# Shaping a minibinder for an IS200-like transposase domain

The target is a transposase IS200-like domain-containing protein from Bacteroidota, and the sequence here may cover just one domain of it. The site combines a helix bearing polar and hydrophobic side chains with loops that carry several aromatic rings.

Target sequence: MEFDEIYFYTATINNWMPLLQSDKFKHIVLNSLIYLVKQKKIEIYGFVIMPNHIHLIWSGSKMNGKEKPFASFMKFTGHQFLDELRATDEQLLAKFKTDLKNRNYLFWQTNSLPIKVFDRKMLEQKLDYIHLNPLQAHWNLTDNPNNYYFSSCSFYEQEDKKFDWLTHYMDAM

Starting minibinder, 76 residues: MTEREREILEEMVSLIPDEADRERFRREFGRALERGFDVATAFFFAKGSLPPSDPEAMAAQQPVLIALEREEQRAR

The two are predicted to dock like this:
Amino acid sequence: MEFDEIYFYTATINNWMPLLQSDKFKHIVLNSLIYLVKQKKIEIYGFVIMPNHIHLIWSGSKMNGKEKPFASFMKFTGHQFLDELRATDEQLLAKFKTDLKNRNYLFWQTNSLPIKVFDRKMLEQKLDYIHLNPLQAHWNLTDNPNNYYFSSCSFYEQEDKKFDWLTHYMDAM
Amino acid sequence: MTEREREILEEMVSLIPDEADRERFRREFGRALERGFDVATAFFFAKGSLPPSDPEAMAAQQPVLIALEREEQRAR
Repeated sequence: MEFDEIYFYTATINNWMPLLQSDKFKHIVLNSLIYLVKQKKIEIYGFVIMPNHIHLIWSGSKMNGKEKPFASFMKFTGHQFLDELRATDEQLLAKFKTDLKNRNYLFWQTNSLPIKVFDRKMLEQKLDYIHLNPLQAHWNLTDNPNNYYFSSCSFYEQEDKKFDWLTHYMDAM
Repeated sequence: MTEREREILEEMVSLIPDEADRERFRREFGRALERGFDVATAFFFAKGSLPPSDPEAMAAQQPVLIALEREEQRAR
């Protein structure tokens, strides 16, 4: 991924486990994103946190020390997931164990490809898509996408002030 | 829809083990296209409407999802 380019990105929990079904784990993800935005390392134009994956429409602004901001996100959330699961659910933790020599656990799938967003129409289609995710029949997380706390829908549709850390895509394109 | 996109779509369907899930995928893909989503977005929407399945089947499906997005980017 290149700095200052807009990407549609999907990060999926390893083995499609619904690790993020708990609000505790959704807040781990959310707080990490907010931190990077407040440190001016990324901008986020749209997001949703689903039980087993997230979607982002975002851009990187600068390195976080010696690593790219998304690498920092993956590392920090992985550490926080590990700490929480060790304290509360070792059986679920065991499902993330890996044979890699430099780590014992892998929480995020490693084969995702960022998709560059070339124009406003493409961005609007991806944004509409991510805001409809919580209504998908399998999940059925809400009847109204504006009521799903863990998405950017109410930022765009209702000017929700809790999202003072998001950037409107029209201000970036 | 291009011939290559159609080939990728059929590859995805062939990797969905449950017949009811294959039918749901096709239905939701069609509904997404009717809403005005482009092919790649409709594909993601249809895939996301399915319940999680066997991890081996899900892993086999991931490269197909990526291939479709690369095909859409190449066309631009």

Every structure and binding outcome here comes from computation, not experiment. Each design changes the baseline, meaning the best design so far, and is compared with it.

## The target helix and its flanks

What does F44I do in the binder's third helix?

Prediction: The modelled interaction gets weaker. F44 lies against the target's I115 and Y129, while the isoleucine variant has no reliable pose. Isoleucine branches close to the backbone, which may fit this spot poorly.

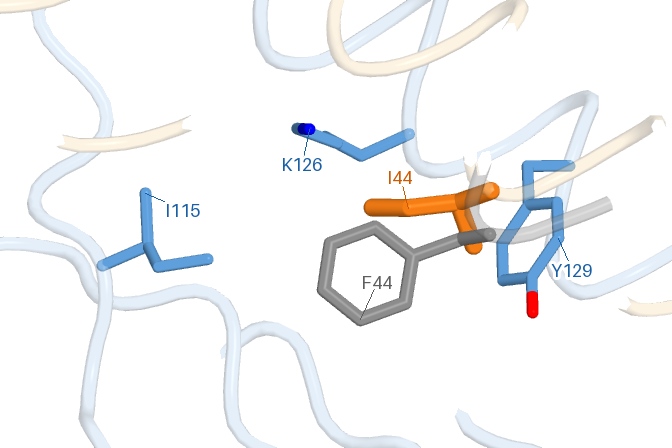
F44I beside target I115, K126 and Y129, with the old side chain in gray, the new one in orange and target residues in blue. The close-ups each come from a single predicted structure, whose polar contacts are dashed; the description keeps to bonds found in a majority of the models.

How does T41D/E69L fare, spanning the third and fourth helices?

Prediction: It underperforms in silico. In the baseline, T41 hydrogen-bonds to target K126 and touches Y129, while E69 forms a salt bridge with that lysine and touches I115. The variant cannot be placed confidently. Disturbing the lysine's partners is a plausible cause, but neither change is isolated.

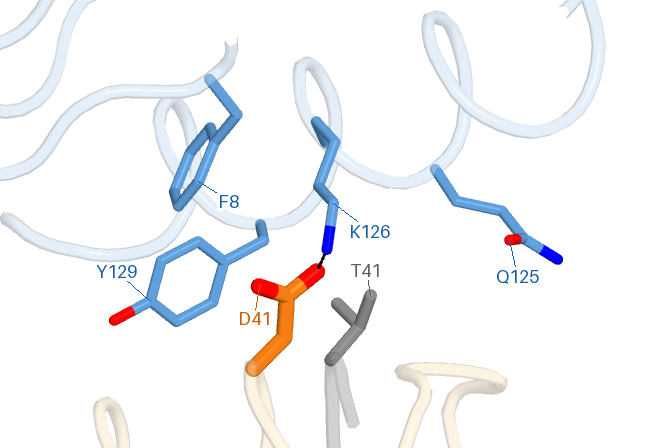
T41D with target F8, Q125, K126 and Y129.

What about D38H, in the loop before the third helix?

Prediction: This change is predicted to be damaging. D38 hydrogen-bonds through its backbone to target Q125. Histidine could in principle do the same, and the variant's pose is uncertain, so the contacts leave the loss unexplained.

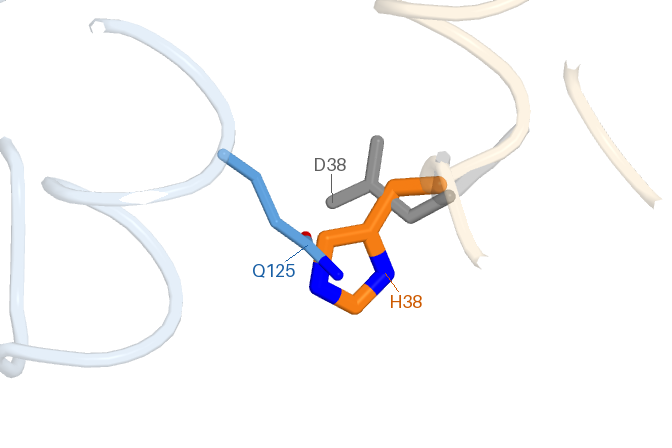
D38H next to target Q125.

Does R76M matter at the binder's tail?

Prediction: It is predicted to be tolerated, ranking about level, and the starting design remains the baseline. R76 forms a salt bridge with target D119 and leans on M122. Methionine has no charge, suggesting that the bridge is dispensable, though no dependable pose shows what replaces it.

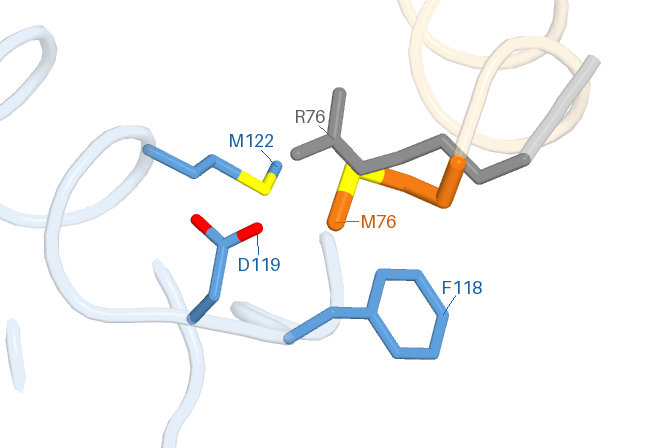
R76M with target F118, D119 and M122.

Back in the third helix, what comes of F44S?

Prediction: A large predicted gain makes this the new baseline. Serine keeps phenylalanine's contact with target Y129 but gives up I115. Elsewhere, binder P52 reaches target W139, while binder G36 loses its backbone hydrogen bond to Q125 and binder Q73 leaves F118. A small polar residue may let the binder settle more comfortably than phenylalanine or isoleucine does.

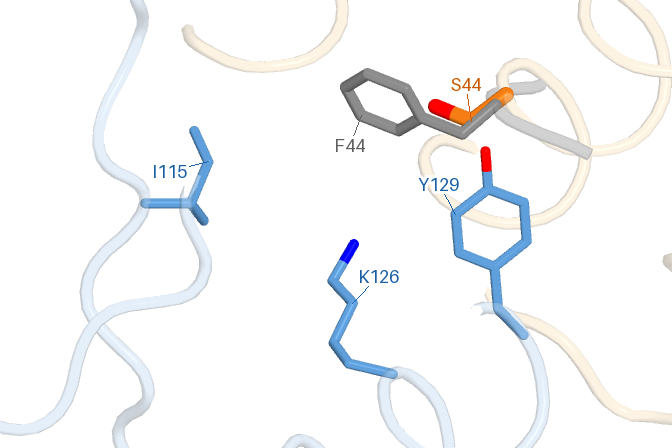
F44S with target I115, K126 and Y129.

## The binder's proline loop and neighboring helices

What happens with L50Y/R76K, in the loop after the third helix and at the tail?

Prediction: The modelled interaction gets much weaker. L50's backbone hydrogen-bonds to target H138, and R76 contacts target F118 and M122 while pairing with D119. The new contacts are uncertain. The earlier tolerance of R76M casts suspicion on the tyrosine, but that was a different substitution on a different baseline.

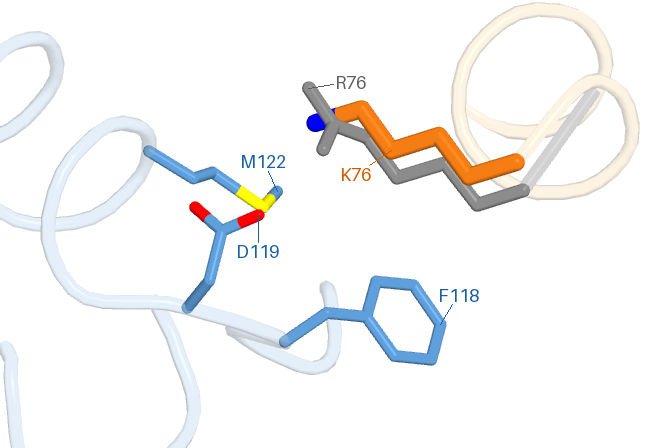
R76K, laid onto the earlier design's pose, with target F118, D119 and M122.

How does P51G/E69L compare, pairing that loop with the fourth helix?

Prediction: It underperforms by a wide margin in silico. P51 rests on target H138, whereas glycine only grazes H138 and W139. Leucine retains E69's contact with target I115. Binder F45 gains packing and a backbone hydrogen bond with target Q136, and binder R76 leaves M122. Glycine may loosen a loop that proline holds in shape, although the leucine could also contribute.

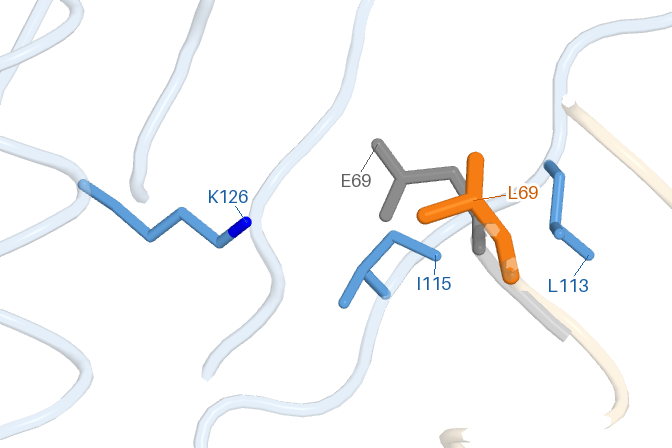
E69L with target L113, I115 and K126.

Where does F45M/P63E land, with a change in each adjoining helix?

Prediction: It outperforms the baseline in silico, and both changes carry forward. F45 touches target Y129 and L132, while flexible methionine keeps only Y129. P63 has no steady partner, and glutamate just brushes target N111.

Binder G36 regains its hydrogen bond to target Q125 and binder Q62 forms one to Q109, although binder F37 leaves Y129 and L132 and binder R76 leaves M122. Methionine may fit more easily, or removing proline may steady the fourth helix; the pair shares the credit.

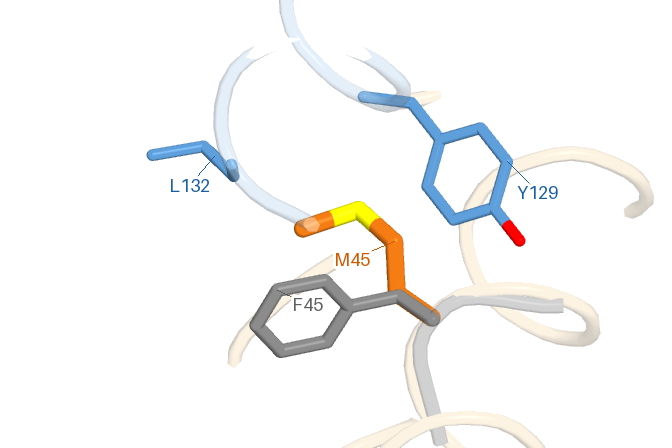
F45M with target Y129 and L132.

What follows from P55Q/A59F, early in the fourth helix?

Prediction: The result is a large predicted loss. P55 sits at the fringe of target N15 and W16, and A59 lies against W16. With no trustworthy pose for the variant, crowding by phenylalanine and the loss of proline's rigidity both remain possible causes.

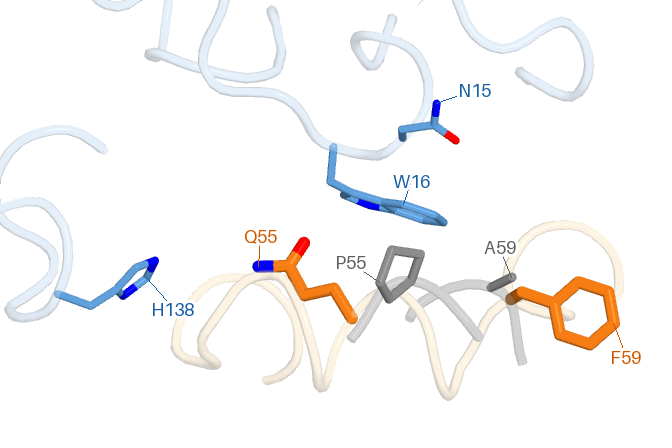
P55Q/A59F with target N15, W16 and H138.

What does P51N do alone in the loop?

Prediction: It is predicted to be highly damaging. Proline packs against target H138, while the asparagine variant finds no convincing placement. Together with the glycine-containing design, this suggests that proline's ring matters for packing, loop shape or both.

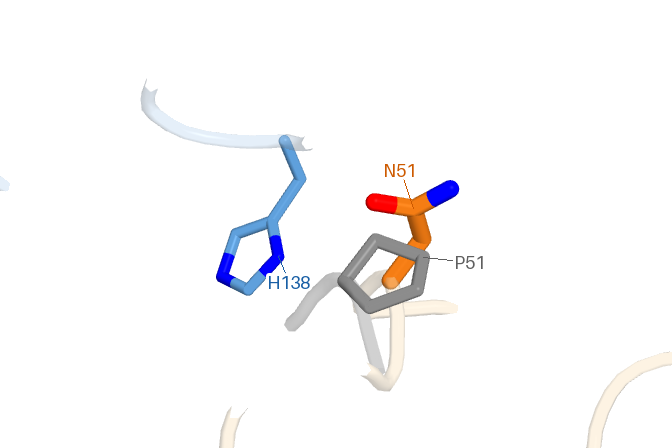
P51N, laid onto the earlier design's pose, beside target H138.

And G48Y, late in the third helix?

Prediction: The modelled interaction gets far weaker. Glycine only skims target Q136 and H138, whereas tyrosine packs against target H53 and makes a backbone hydrogen bond to Q136. Binder E63 gains a hydrogen bond to target N111 as binder Q62 loses its own to Q109. These contacts do not explain so large a drop, though the added bulk may strain the fit.

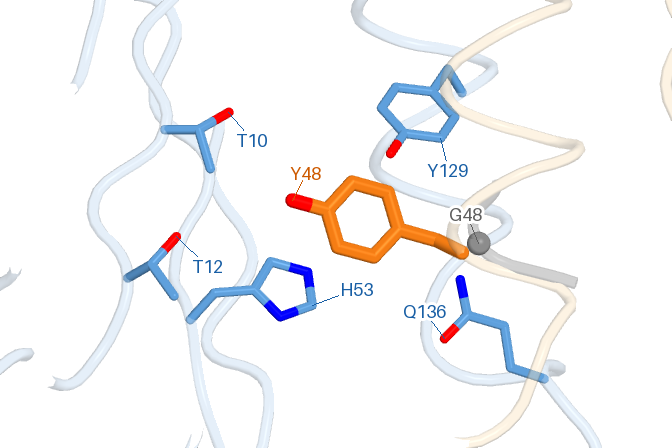
G48Y with target T10, T12, H53, Y129 and Q136.

How does the binder respond to S44V/P52H, in the third helix and the loop?

Prediction: It underperforms heavily in silico. S44 touches target Y129 and P52 touches W139, but their replacements cannot be located reliably. Valine branches like the isoleucine tried earlier, and histidine removes a rigid proline, so either could be responsible.

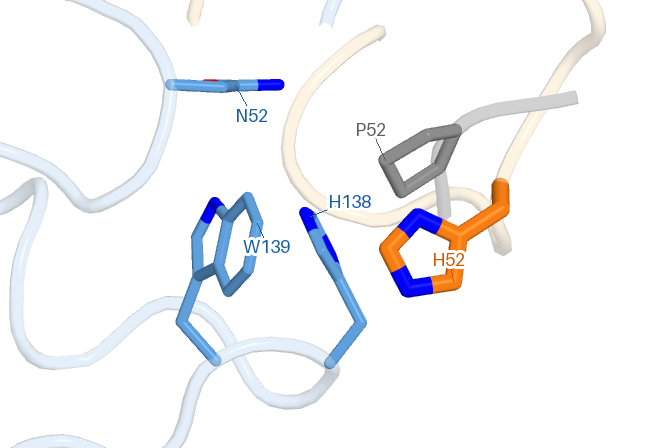
P52H, laid onto the earlier design's pose, with target N52, H138 and W139.

## The loop before the third helix, and the fourth helix's face

What is the effect of F37Q in this loop?

Prediction: There is a steep predicted loss. F37 lies across target Q125 and D128, and the glutamine variant has no clear pose. Even polar residues offer carbon-rich stems to pack against, which a broad ring probably covers better than glutamine can.

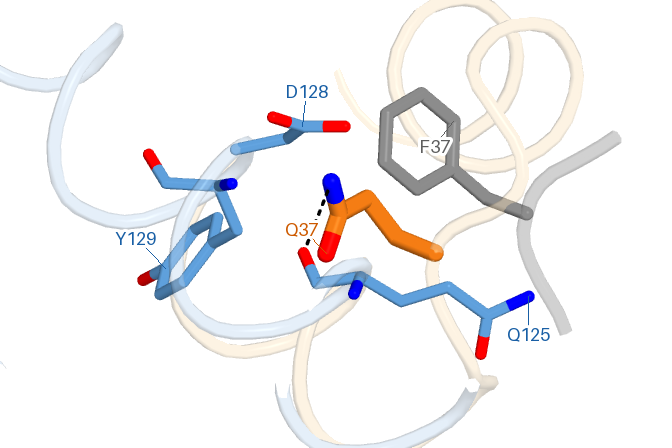
F37Q with target Q125, D128 and Y129.

What does I66Y bring to the middle of the fourth helix?

Prediction: The modelled interaction gets stronger, and I66Y joins the baseline. Isoleucine scarcely reaches target N111 and L113, while tyrosine settles against S112 and L113. Binder R70 also gains contact with L113. The longer side chain appears to close a gap to this target loop.

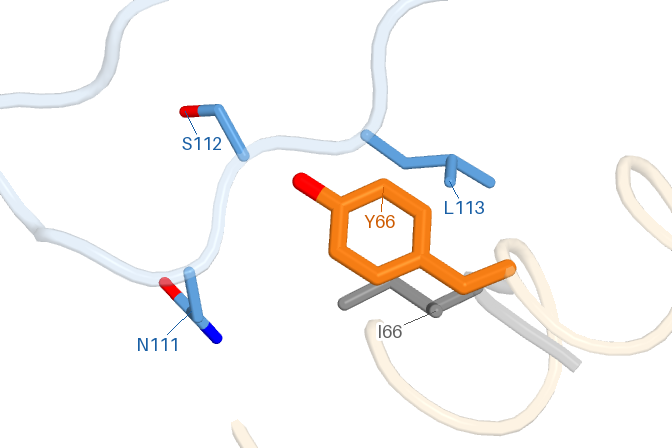
I66Y with target N111, S112 and L113.

Earlier in that helix, how does M58W fare?

Prediction: It underperforms in silico. Methionine and tryptophan both contact target W16, but the variant loses binder G48's backbone hydrogen bond to target Q136, along with the packing of binder P51 on H138 and P52 on W139. The bulkier ring may nudge the proline loop away from the target.

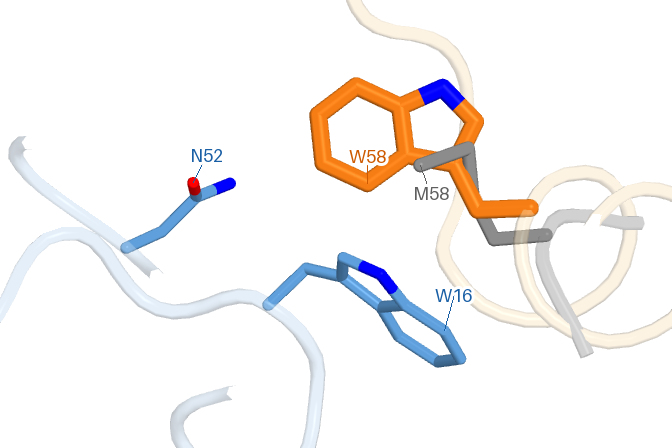
M58W with target W16 and N52.

## The whole interface

The best design carries F44S/F45M/P63E/I66Y and far outperforms the start in silico.

Final sequence: MTEREREILEEMVSLIPDEADRERFRREFGRALERGFDVATAFSMAKGSLPPSDPEAMAAQQEVLYALEREEQRAR

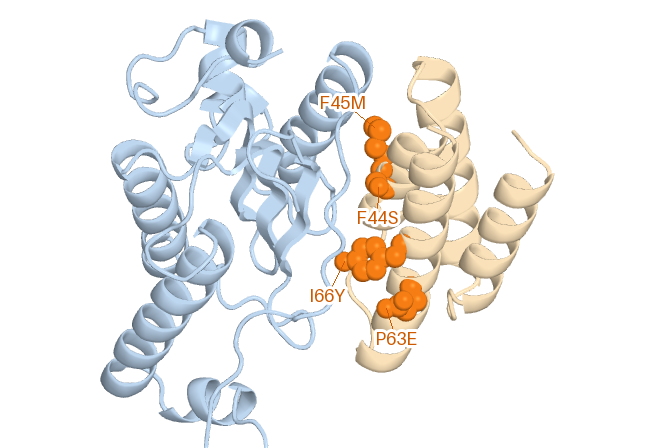
The final complex, with the target in pale blue, the binder in pale orange and side chains that differ from the start as orange spheres.

Along the target helix, the predictions favor an aromatic binder F37 against Q125 and D128, and a small serine at binder position 44 against Y129. M45 also meets that tyrosine, but is supported only together with E63. Binder T41 and E69 supply polar partners for target K126, and aspartate is preferred to histidine at binder position 38.

Against the target loops, they favor binder prolines 51 and 52 at H138 and W139, with the clearest evidence for P51. Binder M58 and A59 rest on target W16, and a tyrosine at position 66 reaches S112 and L113. The tail's charge appears less important, at least in the starting design.

The predictions argue against large rings at binder positions 48 and 58, phenylalanine or isoleucine at 44, and polar amides in place of F37 or P51. Added bulk seems to help where a side chain falls short of the target, provided the proline loop stays seated.